A surface that mixes glutamates with nonpolar side chains, spread over helix, loop and strand, poses an awkward chemical problem: a binder must cover the greasy parts while compensating every polar group that it deprives of water. Such a site lay on an SRPBCC family protein from Nocardiopsis, and the binder set against it was a nanobody of 125 residues. Every structure and every verdict on binding here came from computation, not measurement.

The target sequence was: MIHVRTIAIDAPPAEVWRILSEVGLWPEWLPTAEWIQVEGGPLHEGQRVRLKQPDRAPVGYRVAEVRPGEAFTWGRSGPLYREQAGHRVEPDGAGGSLATLAFRLSGPLGDLAGRIGAEKVRGMVEQEAAALKERAEAGRARRPARDR

The starting nanobody was: QVQLVETGGGLVQAGGSLRLSCAASGRTSSIVAMAWFRQAPGTEREFVALIWRSGKTQYADSVKGRFVISRDNDKNMAYLQMNSLKSEDTAIYYCGAITRSSGFVGPHPEAIAYWGQGTQVTVSS

Structure prediction before any mutation:
Amino acid sequence: MIHVRTIAIDAPPAEVWRILSEVGLWPEWLPTAEWIQVEGGPLHEGQRVRLKQPDRAPVGYRVAEVRPGEAFTWGRSGPLYREQAGHRVEPDGAGGSLATLAFRLSGPLGDLAGRIGAEKVRGMVEQEAAALKERAEAGRARRPARDR
Amino acid sequence: QVQLVETGGGLVQAGGSLRLSCAASGRTSSIVAMAWFRQAPGTEREFVALIWRSGKTQYADSVKGRFVISRDNDKNMAYLQMNSLKSEDTAIYYCGAITRSSGFVGPHPEAIAYWGQGTQVTVSS
Repeated sequence: MIHVRTIAIDAPPAEVWRILSEVGLWPEWLPTAEWIQVEGGPLHEGQRVRLKQPDRAPVGYRVAEVRPGEAFTWGRSGPLYREQAGHRVEPDGAGGSLATLAFRLSGPLGDLAGRIGAEKVRGMVEQEAAALKERAEAGRARRPARDR
Repeated sequence: QVQLVETGGGLVQAGGSLRLSCAASGRTSSIVAMAWFRQAPGTEREFVALIWRSGKTQYADSVKGRFVISRDNDKNMAYLQMNSLKSEDTAIYYCGAITRSSGFVGPHPEAIAYWGQGTQVTVSS
């Protein structure tokens, strides 16, 4: 199962990336992040992250890839499943951003769980995209119009 | 190097109200959230309420609708207004601060970088 959502955000790509990549602060703005534990400082490949979501036991992820300013992925796996989350930010060509959130669940247990929970996963990804947009656009409103 | 001092604890009858205050001093610019936790005898310290520097709040289900957390950013103060108190609310209440350098963030005791000494709240029936 895979769900991919791309949204337009009226904020510069650097600001959207800053909000998204500061994963230790997700509980402030992201309703699906009840608490988070981040090892080893700023976002980097191989970093371990434990995330608690509502109605789910805490889950450990490992950061698989980081393209600074552009994208990062993390995931977890067992013998019968693989879970991956992707996060990407790109310019929209007009001073704003396109943000892409993706969730993939695969393997025998992953495929079964994805079939049963597909609507819940879709709802969570949509909620996360909307929260990112709201946070980034609010930050744009508070920034100075010109630099001294 | 943040210091937290709680005030406002005491004895109150069931159904009553009490207001706790937490004063933060030292390197307060590093604080991203302030929180209240409580501990009754024989239990673990449990989350009560949290307020982010942005003003966004979170509450434990057991206190929603009865307790209100607020802050005064200029004075580095956090407040907990406790209404409709029950005997189950009897506990030592602790103020906590979450900082930018914390690796653990959220409504959890391990996220707290600095604790106050606690203030006793006793609700009599």

Residues were numbered sequentially along each chain, not by an antibody convention. Each trial was made on the incumbent, the best design up to that point.

The first trial changed the binder's Lys56 to Tyr in CDR2, the second binding loop. The starting design had no reliably placed complex, so the lysine had no assignable partners. The replacement was predicted to disfavor binding and was dropped. The variant could not be placed either, leaving no contacts to explain the result.

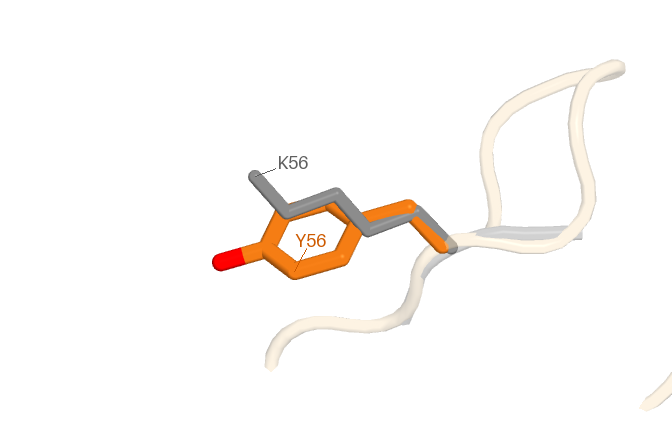
Lys56 to Tyr is shown with the old binder laid onto the new pose, the old side chain gray and the new one orange, and no target residue (blue in other close-ups) near enough to draw. Each close-up shows one of several predicted models, with close polar atoms joined by dashes; a bond that most other predictions lack is treated as absent in the text.

The second trial changed Ser54 to Ala in CDR2 and Val105 to Thr in CDR3, again from positions without known partners. Judged against the incumbent, the variant's predicted hold on the target was far firmer, and both replacements were kept. A defined complex emerged, in which Thr105 hydrogen-bonded to the backbone of target Gly24 and paired its main chain with that of target Ile36. Ala54 only grazed target Glu28. Pairing with the target's strand may have anchored CDR3, but neither replacement could be credited alone.

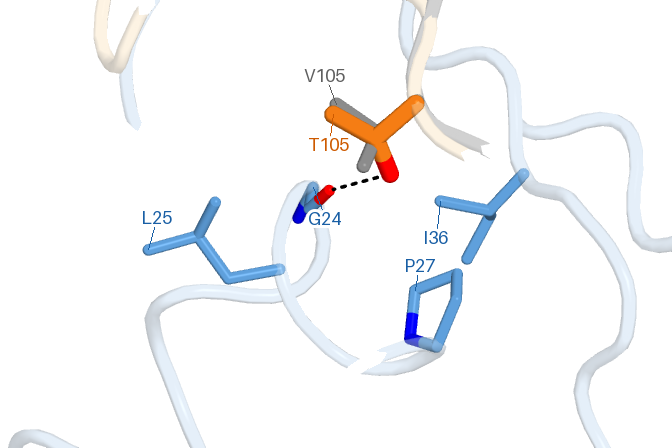
Val105 to Thr is shown with target Gly24, Leu25, Pro27 and Ile36.

The third trial changed Thr105 to Phe, at the residue bonded to Gly24 and Ile36. The outcome was a predicted gain in binding, and the variant became the incumbent. Phe105 kept the main-chain bond and lay against target Gly24, Leu25, Ile36 and Val38, suggesting that covering this nonpolar patch was worth more than the threonine's hydrogen bond. Elsewhere, binder Ala54 gained packing and a backbone hydrogen bond with target Glu28, and binder Gln58 bonded to the backbone of target Glu34. Binder Pro107 and His108 lost their packing against target Glu34 and Trp35, respectively.

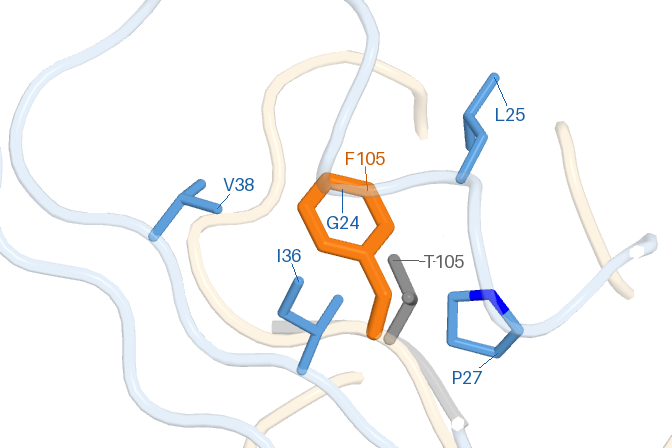
Thr105 to Phe is shown with target Gly24, Leu25, Pro27, Ile36 and Val38.

The fourth trial changed Phe104 to Tyr, where the CDR3 ring had rested on target Trp35 and Gln37. The variant's modelled grip was looser than before, so phenylalanine stayed. Tyrosine touched the same residues, and the contacts did not explain the loss, although its hydroxyl may have been costly to remove from water.

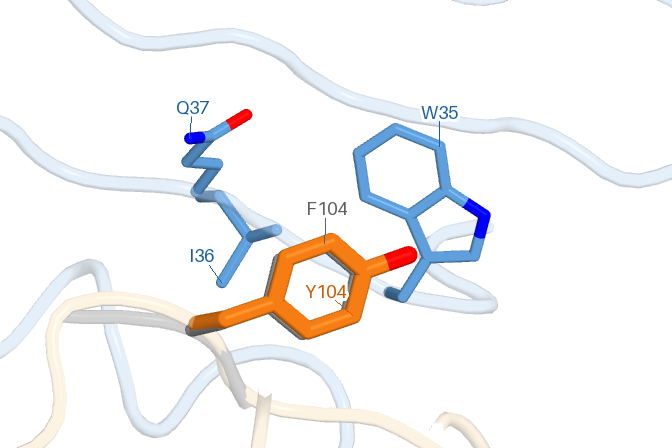
Phe104 to Tyr is shown with target Trp35, Ile36 and Gln37.

The fifth trial changed Ser30 to Asp, Ala54 to Ser and Gly103 to Asn. Ser30, in CDR1, had no lasting partner, Ala54 lay against target Glu28 with a backbone hydrogen bond, and Gly103 paired its main chain with target Val38. With these replacements in the binder, predicted affinity rose, and all three were carried forward. Ser54 added a side-chain hydrogen bond to Glu28, Asn103 preserved the pairing, and Asp30 found no steady contact. The added bond was a plausible cause, though it was not tested alone.

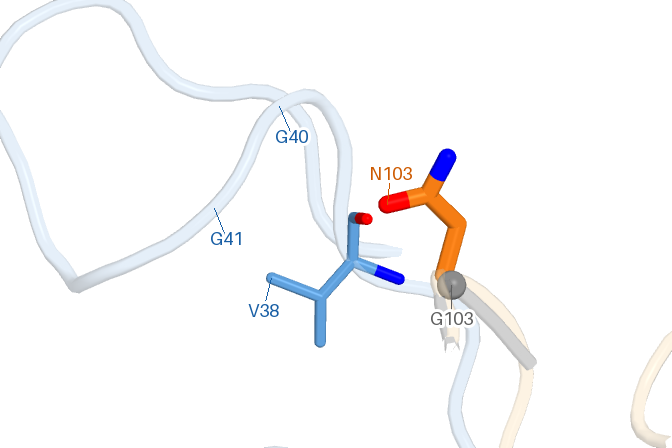
Gly103 to Asn is shown with target Val38, Gly40 and Gly41.

The sixth trial changed Ser29 to Phe and Asn103 to Gly. The CDR1 serine had no stable contact, while the asparagine's backbone bonded to target Val38. Computed recognition of the target was poorer than in the incumbent, which was retained. Phe29 found no partner and Gly103 kept the bond, so the contacts gave no explanation. A more flexible CDR3 or an exposed ring in CDR1 could each have been responsible.

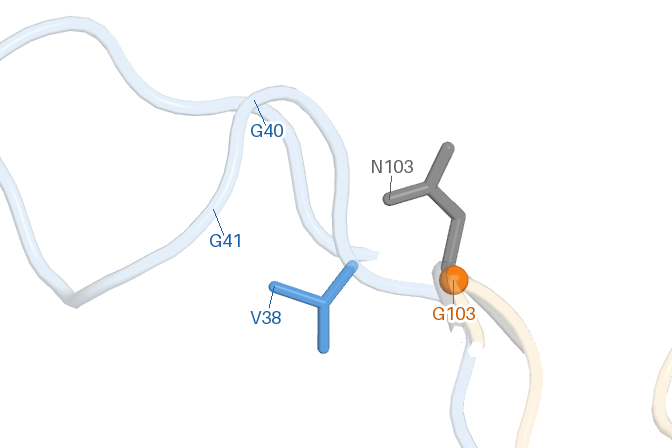
Asn103 to Gly is shown with target Val38, Gly40 and Gly41.

The seventh trial changed Trp52 to Thr in CDR2, where the indole had covered Pro27 and Glu28 of a target helix. This replacement was predicted to disfavor binding strongly and was discarded. No dependable complex remained, probably because a small polar side chain could not supply the broad face that tryptophan offered the proline ring.

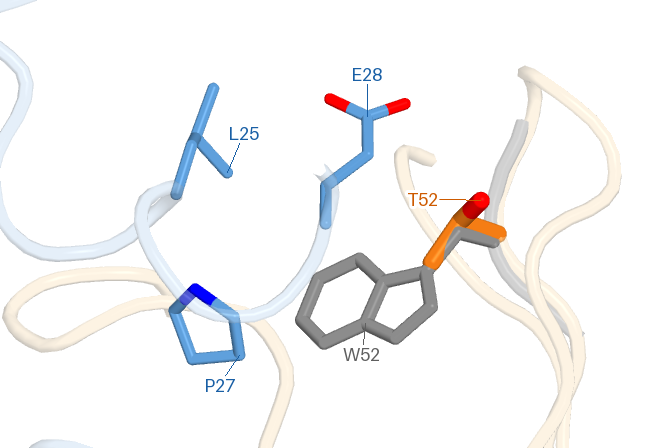
Trp52 to Thr, laid onto the earlier pose, is shown with target Leu25, Pro27 and Glu28.

The eighth trial changed Gly106 to Thr, at a CDR3 position that only brushed target Glu34 and Trp35. Against the incumbent, the variant's expected hold was far looser, and glycine was kept. The binder no longer had a well-defined position. Glycine's faint contact may have concealed a strict requirement, either for a close approach to the strand or for a backbone shape that other residues adopt poorly.

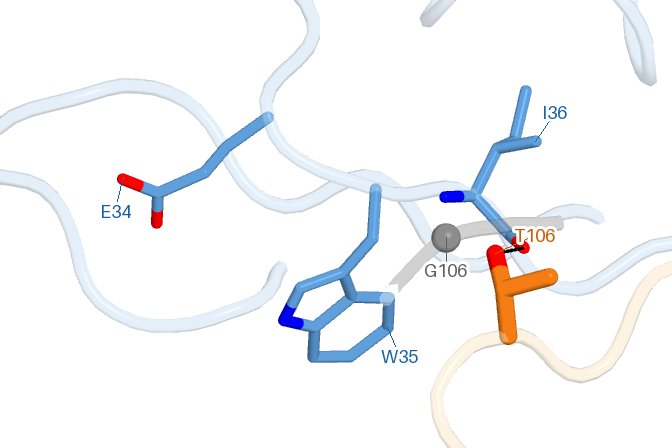
Gly106 to Thr is shown with target Glu34, Trp35 and Ile36.

The ninth trial changed Trp52 to Leu, again at the residue lying on target Pro27 and Glu28. The outcome was a large predicted loss of binding, and the incumbent stood. As with threonine, the complex could not be placed with confidence. Nonpolar character alone thus seemed insufficient, and the size and flatness of the indole probably mattered.

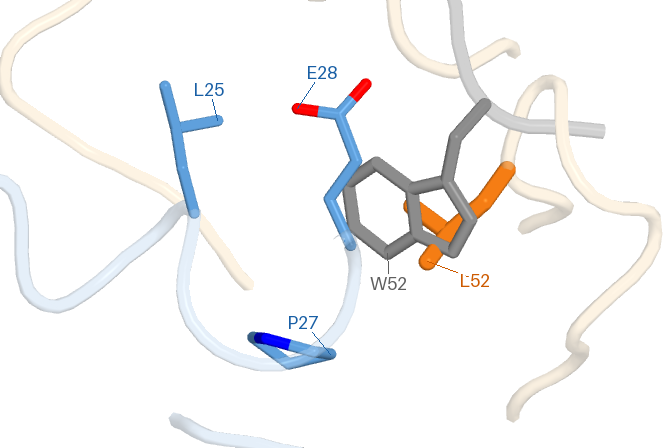
Trp52 to Leu is shown with target Leu25, Pro27 and Glu28.

The tenth trial changed Arg100 to His and Gly106 to Ala, both in CDR3. The arginine had formed a salt bridge with target Glu22, and the glycine had skimmed the strand. The variant's predicted grip was far looser than before, and it was set aside with no trustworthy structure. Histidine, shorter and mostly uncharged, would be a poor partner for glutamate, but losing Gly106 might have sufficed alone.

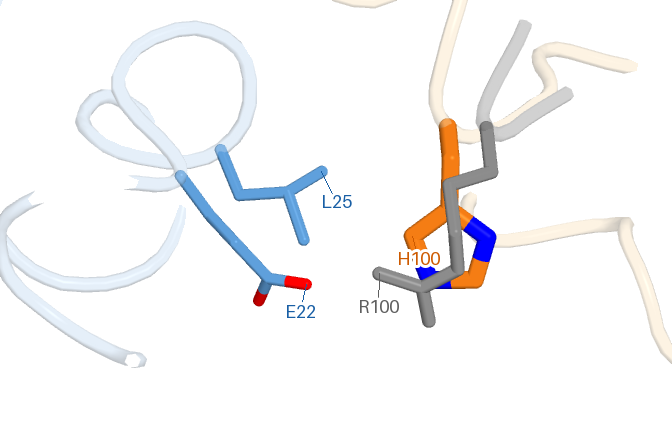
Arg100 to His, laid onto the earlier pose, is shown with target Glu22 and Leu25.

The eleventh trial changed Phe104 to Val, at the contact with target Trp35 and Gln37. With valine in the binder, computed affinity fell, and the replacement was not kept. Val104 reached Gln37 but no longer Trp35. Binder Pro107 and His108 settled against target Glu34 and Trp35, respectively, apparently without making up for the missing ring.

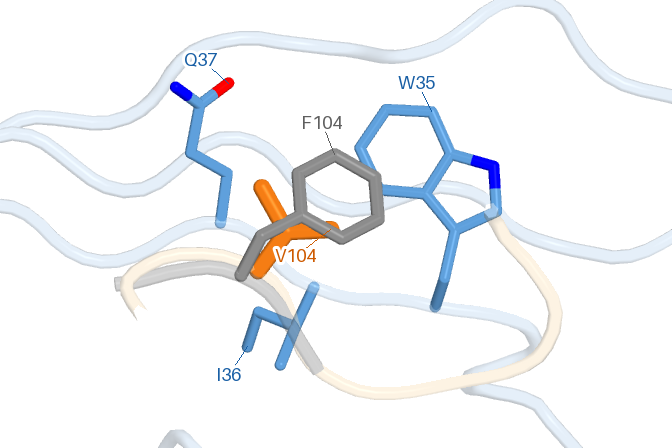
Phe104 to Val is shown with target Trp35, Ile36 and Gln37.

The twelfth trial changed Arg53 to Glu, Asn103 to Asp and Phe105 to Leu. On the target, Arg53 had lightly touched Glu28, Asn103 had paired with Val38, and Phe105 had covered Gly24, Leu25 and Ile36 while bonding to the last. Predicted recognition was far poorer than in the incumbent, and none was adopted. No clear binding arrangement survived. New negative charges near an acidic surface and a smaller side chain at 105 were all suspects, but their effects could not be separated.

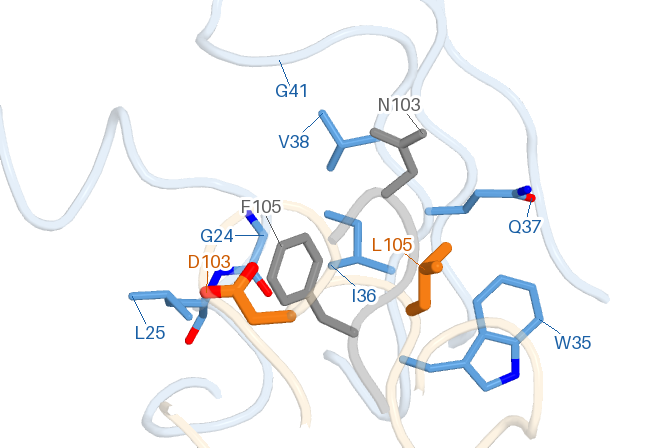
Phe105 to Leu and Asn103 to Asp, laid onto the earlier pose, are shown with target residues including Gly24, Leu25, Ile36 and Val38.

The thirteenth trial changed Arg100 to Lys, Asn103 to Asp and Gly106 to Ala. These residues had supplied the salt bridge to target Glu22, the backbone bond to Val38 and the light touch on Glu34 and Trp35. Together the replacements were predicted to disfavor binding heavily, and they were rejected. The binder's placement became uncertain even though lysine preserved the positive charge. Its shorter reach, the added acid or the methyl group at 106 could have been to blame.

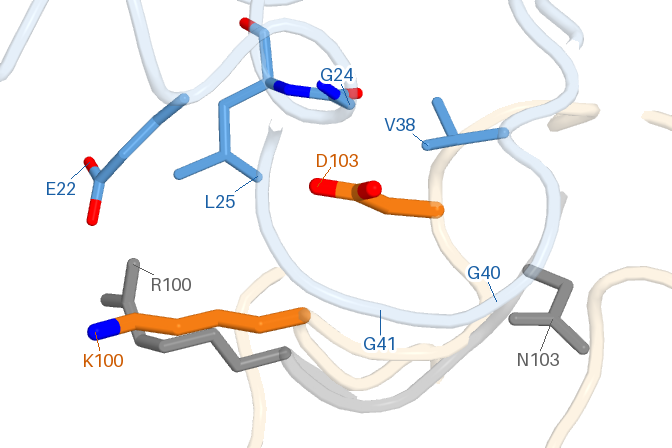
Asn103 to Asp and Arg100 to Lys, laid onto the earlier pose, are shown with target residues including Glu22, Leu25 and Val38.

The fourteenth trial changed Ser54 to Leu. The serine had lain against target Glu28 and hydrogen-bonded to it through both backbone and side chain. The variant's modelled hold was firmer than the incumbent's, and it took over. Leu54 gave up the side-chain bond, kept the backbone one, and packed against both Glu28 and target Arg135. Charged side chains have hydrocarbon stems, and covering these probably outweighed a hydrogen bond for which water could compete.

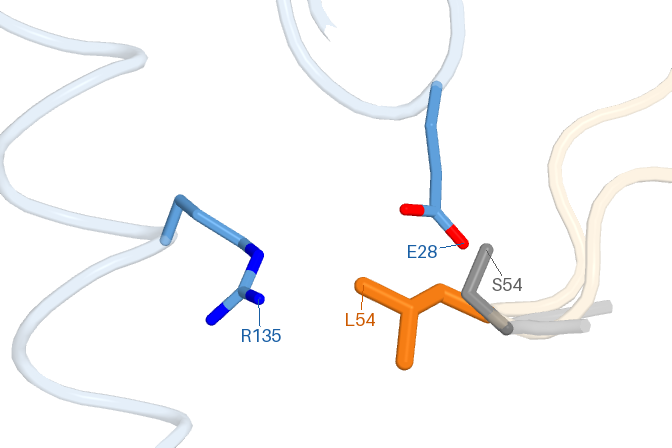
Ser54 to Leu is shown with target Glu28 and Arg135.

The fifteenth trial changed Phe104 to Ser, where the ring still lay on target Trp35 and Gln37. The computed outcome was a large loss of binding, and phenylalanine remained. Ser104 made only glancing contact with target Ile36 and Gln37, although binder His108 gained packing against Trp35. The fall was greater than with valine, consistent with a need for substantial nonpolar surface here.

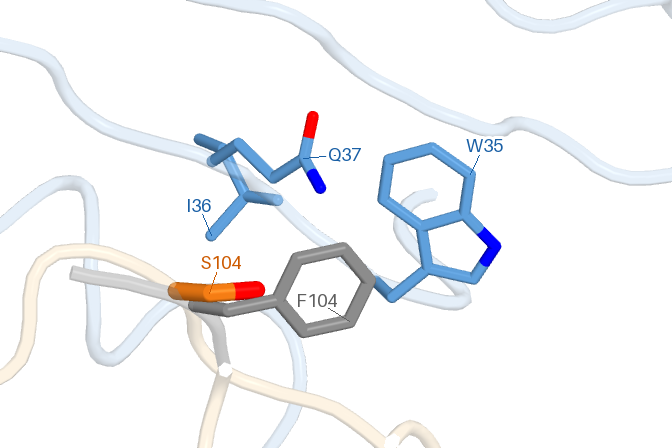
Phe104 to Ser is shown with target Trp35, Ile36 and Gln37.

The sixteenth trial changed Phe105 to Gln and Gly106 to Val. The ring had occupied the target's patch of Gly24, Leu25 and Ile36, and the glycine had just met Glu34 and Trp35. The variant's predicted grip was far looser than before, and the incumbent was kept. With no credible complex to inspect, either a polar amide on the nonpolar patch or a branched side chain at 106 could have explained the loss.

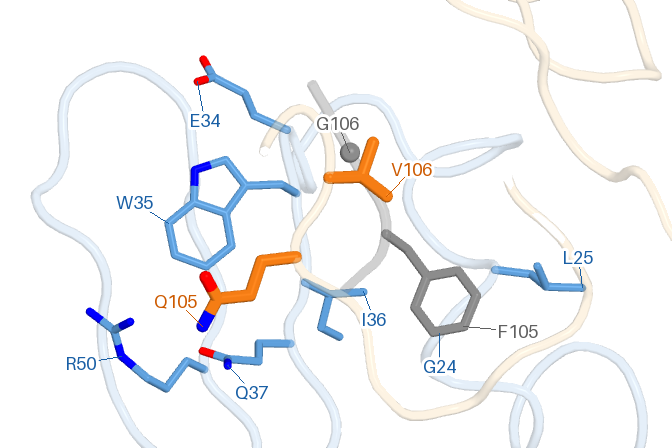
Phe105 to Gln and Gly106 to Val, laid onto the earlier pose, are shown with target residues including Gly24, Leu25, Glu34, Trp35 and Ile36.

The best design overall was that of the fourteenth trial, which differed from the start by Ser30 to Asp, Ser54 to Leu, Gly103 to Asn and Val105 to Phe. It had a confidently modelled interface and was predicted to bind far better than the starting nanobody.

Its sequence was: QVQLVETGGGLVQAGGSLRLSCAASGRTSDIVAMAWFRQAPGTEREFVALIWRLGKTQYADSVKGRFVISRDNDKNMAYLQMNSLKSEDTAIYYCGAITRSSNFFGPHPEAIAYWGQGTQVTVSS

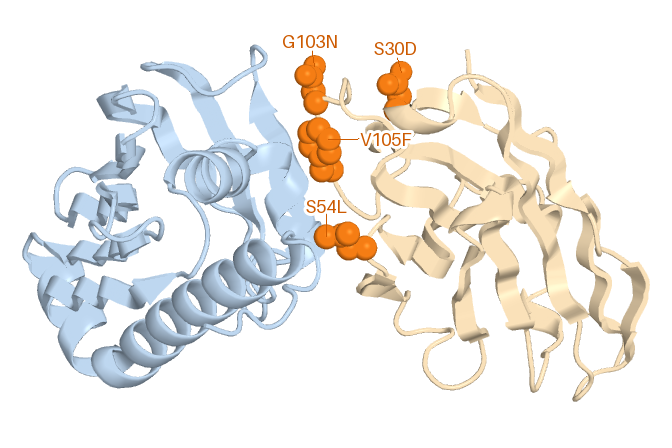
The whole final complex is shown with the target pale blue, the binder pale orange and the side chains that differ from the start as orange spheres.

The predictions favored a binder whose CDR3 paired with the target's strand, through the backbone of position 103 at Val38 and of position 105 at Ile36. They favored phenylalanine at 104, over target Trp35 and Gln37, and again at 105, over Gly24, Leu25 and Ile36, followed by glycine at 106. In CDR2 they favored tryptophan at 52 against target Pro27 and Glu28, and leucine at 54 between Glu28 and Arg135.

Around this core, binder Arg100 formed a salt bridge with target Glu22, although its worth was never isolated. Binder Lys56 lay on Pro27 and Glu28 and bonded to the proline's backbone, Gln58 bonded to the backbone of target Glu34, and Val32 and Pro107 touched target Leu25 and Trp35, respectively. The predictions argued against shrinking Trp52, shrinking or hydroxylating Phe104, and adding a side chain at 106. On the weaker evidence of combined replacements, they also discouraged giving up Arg100, putting leucine or glutamine at 105, and placing acids at 53 or 103.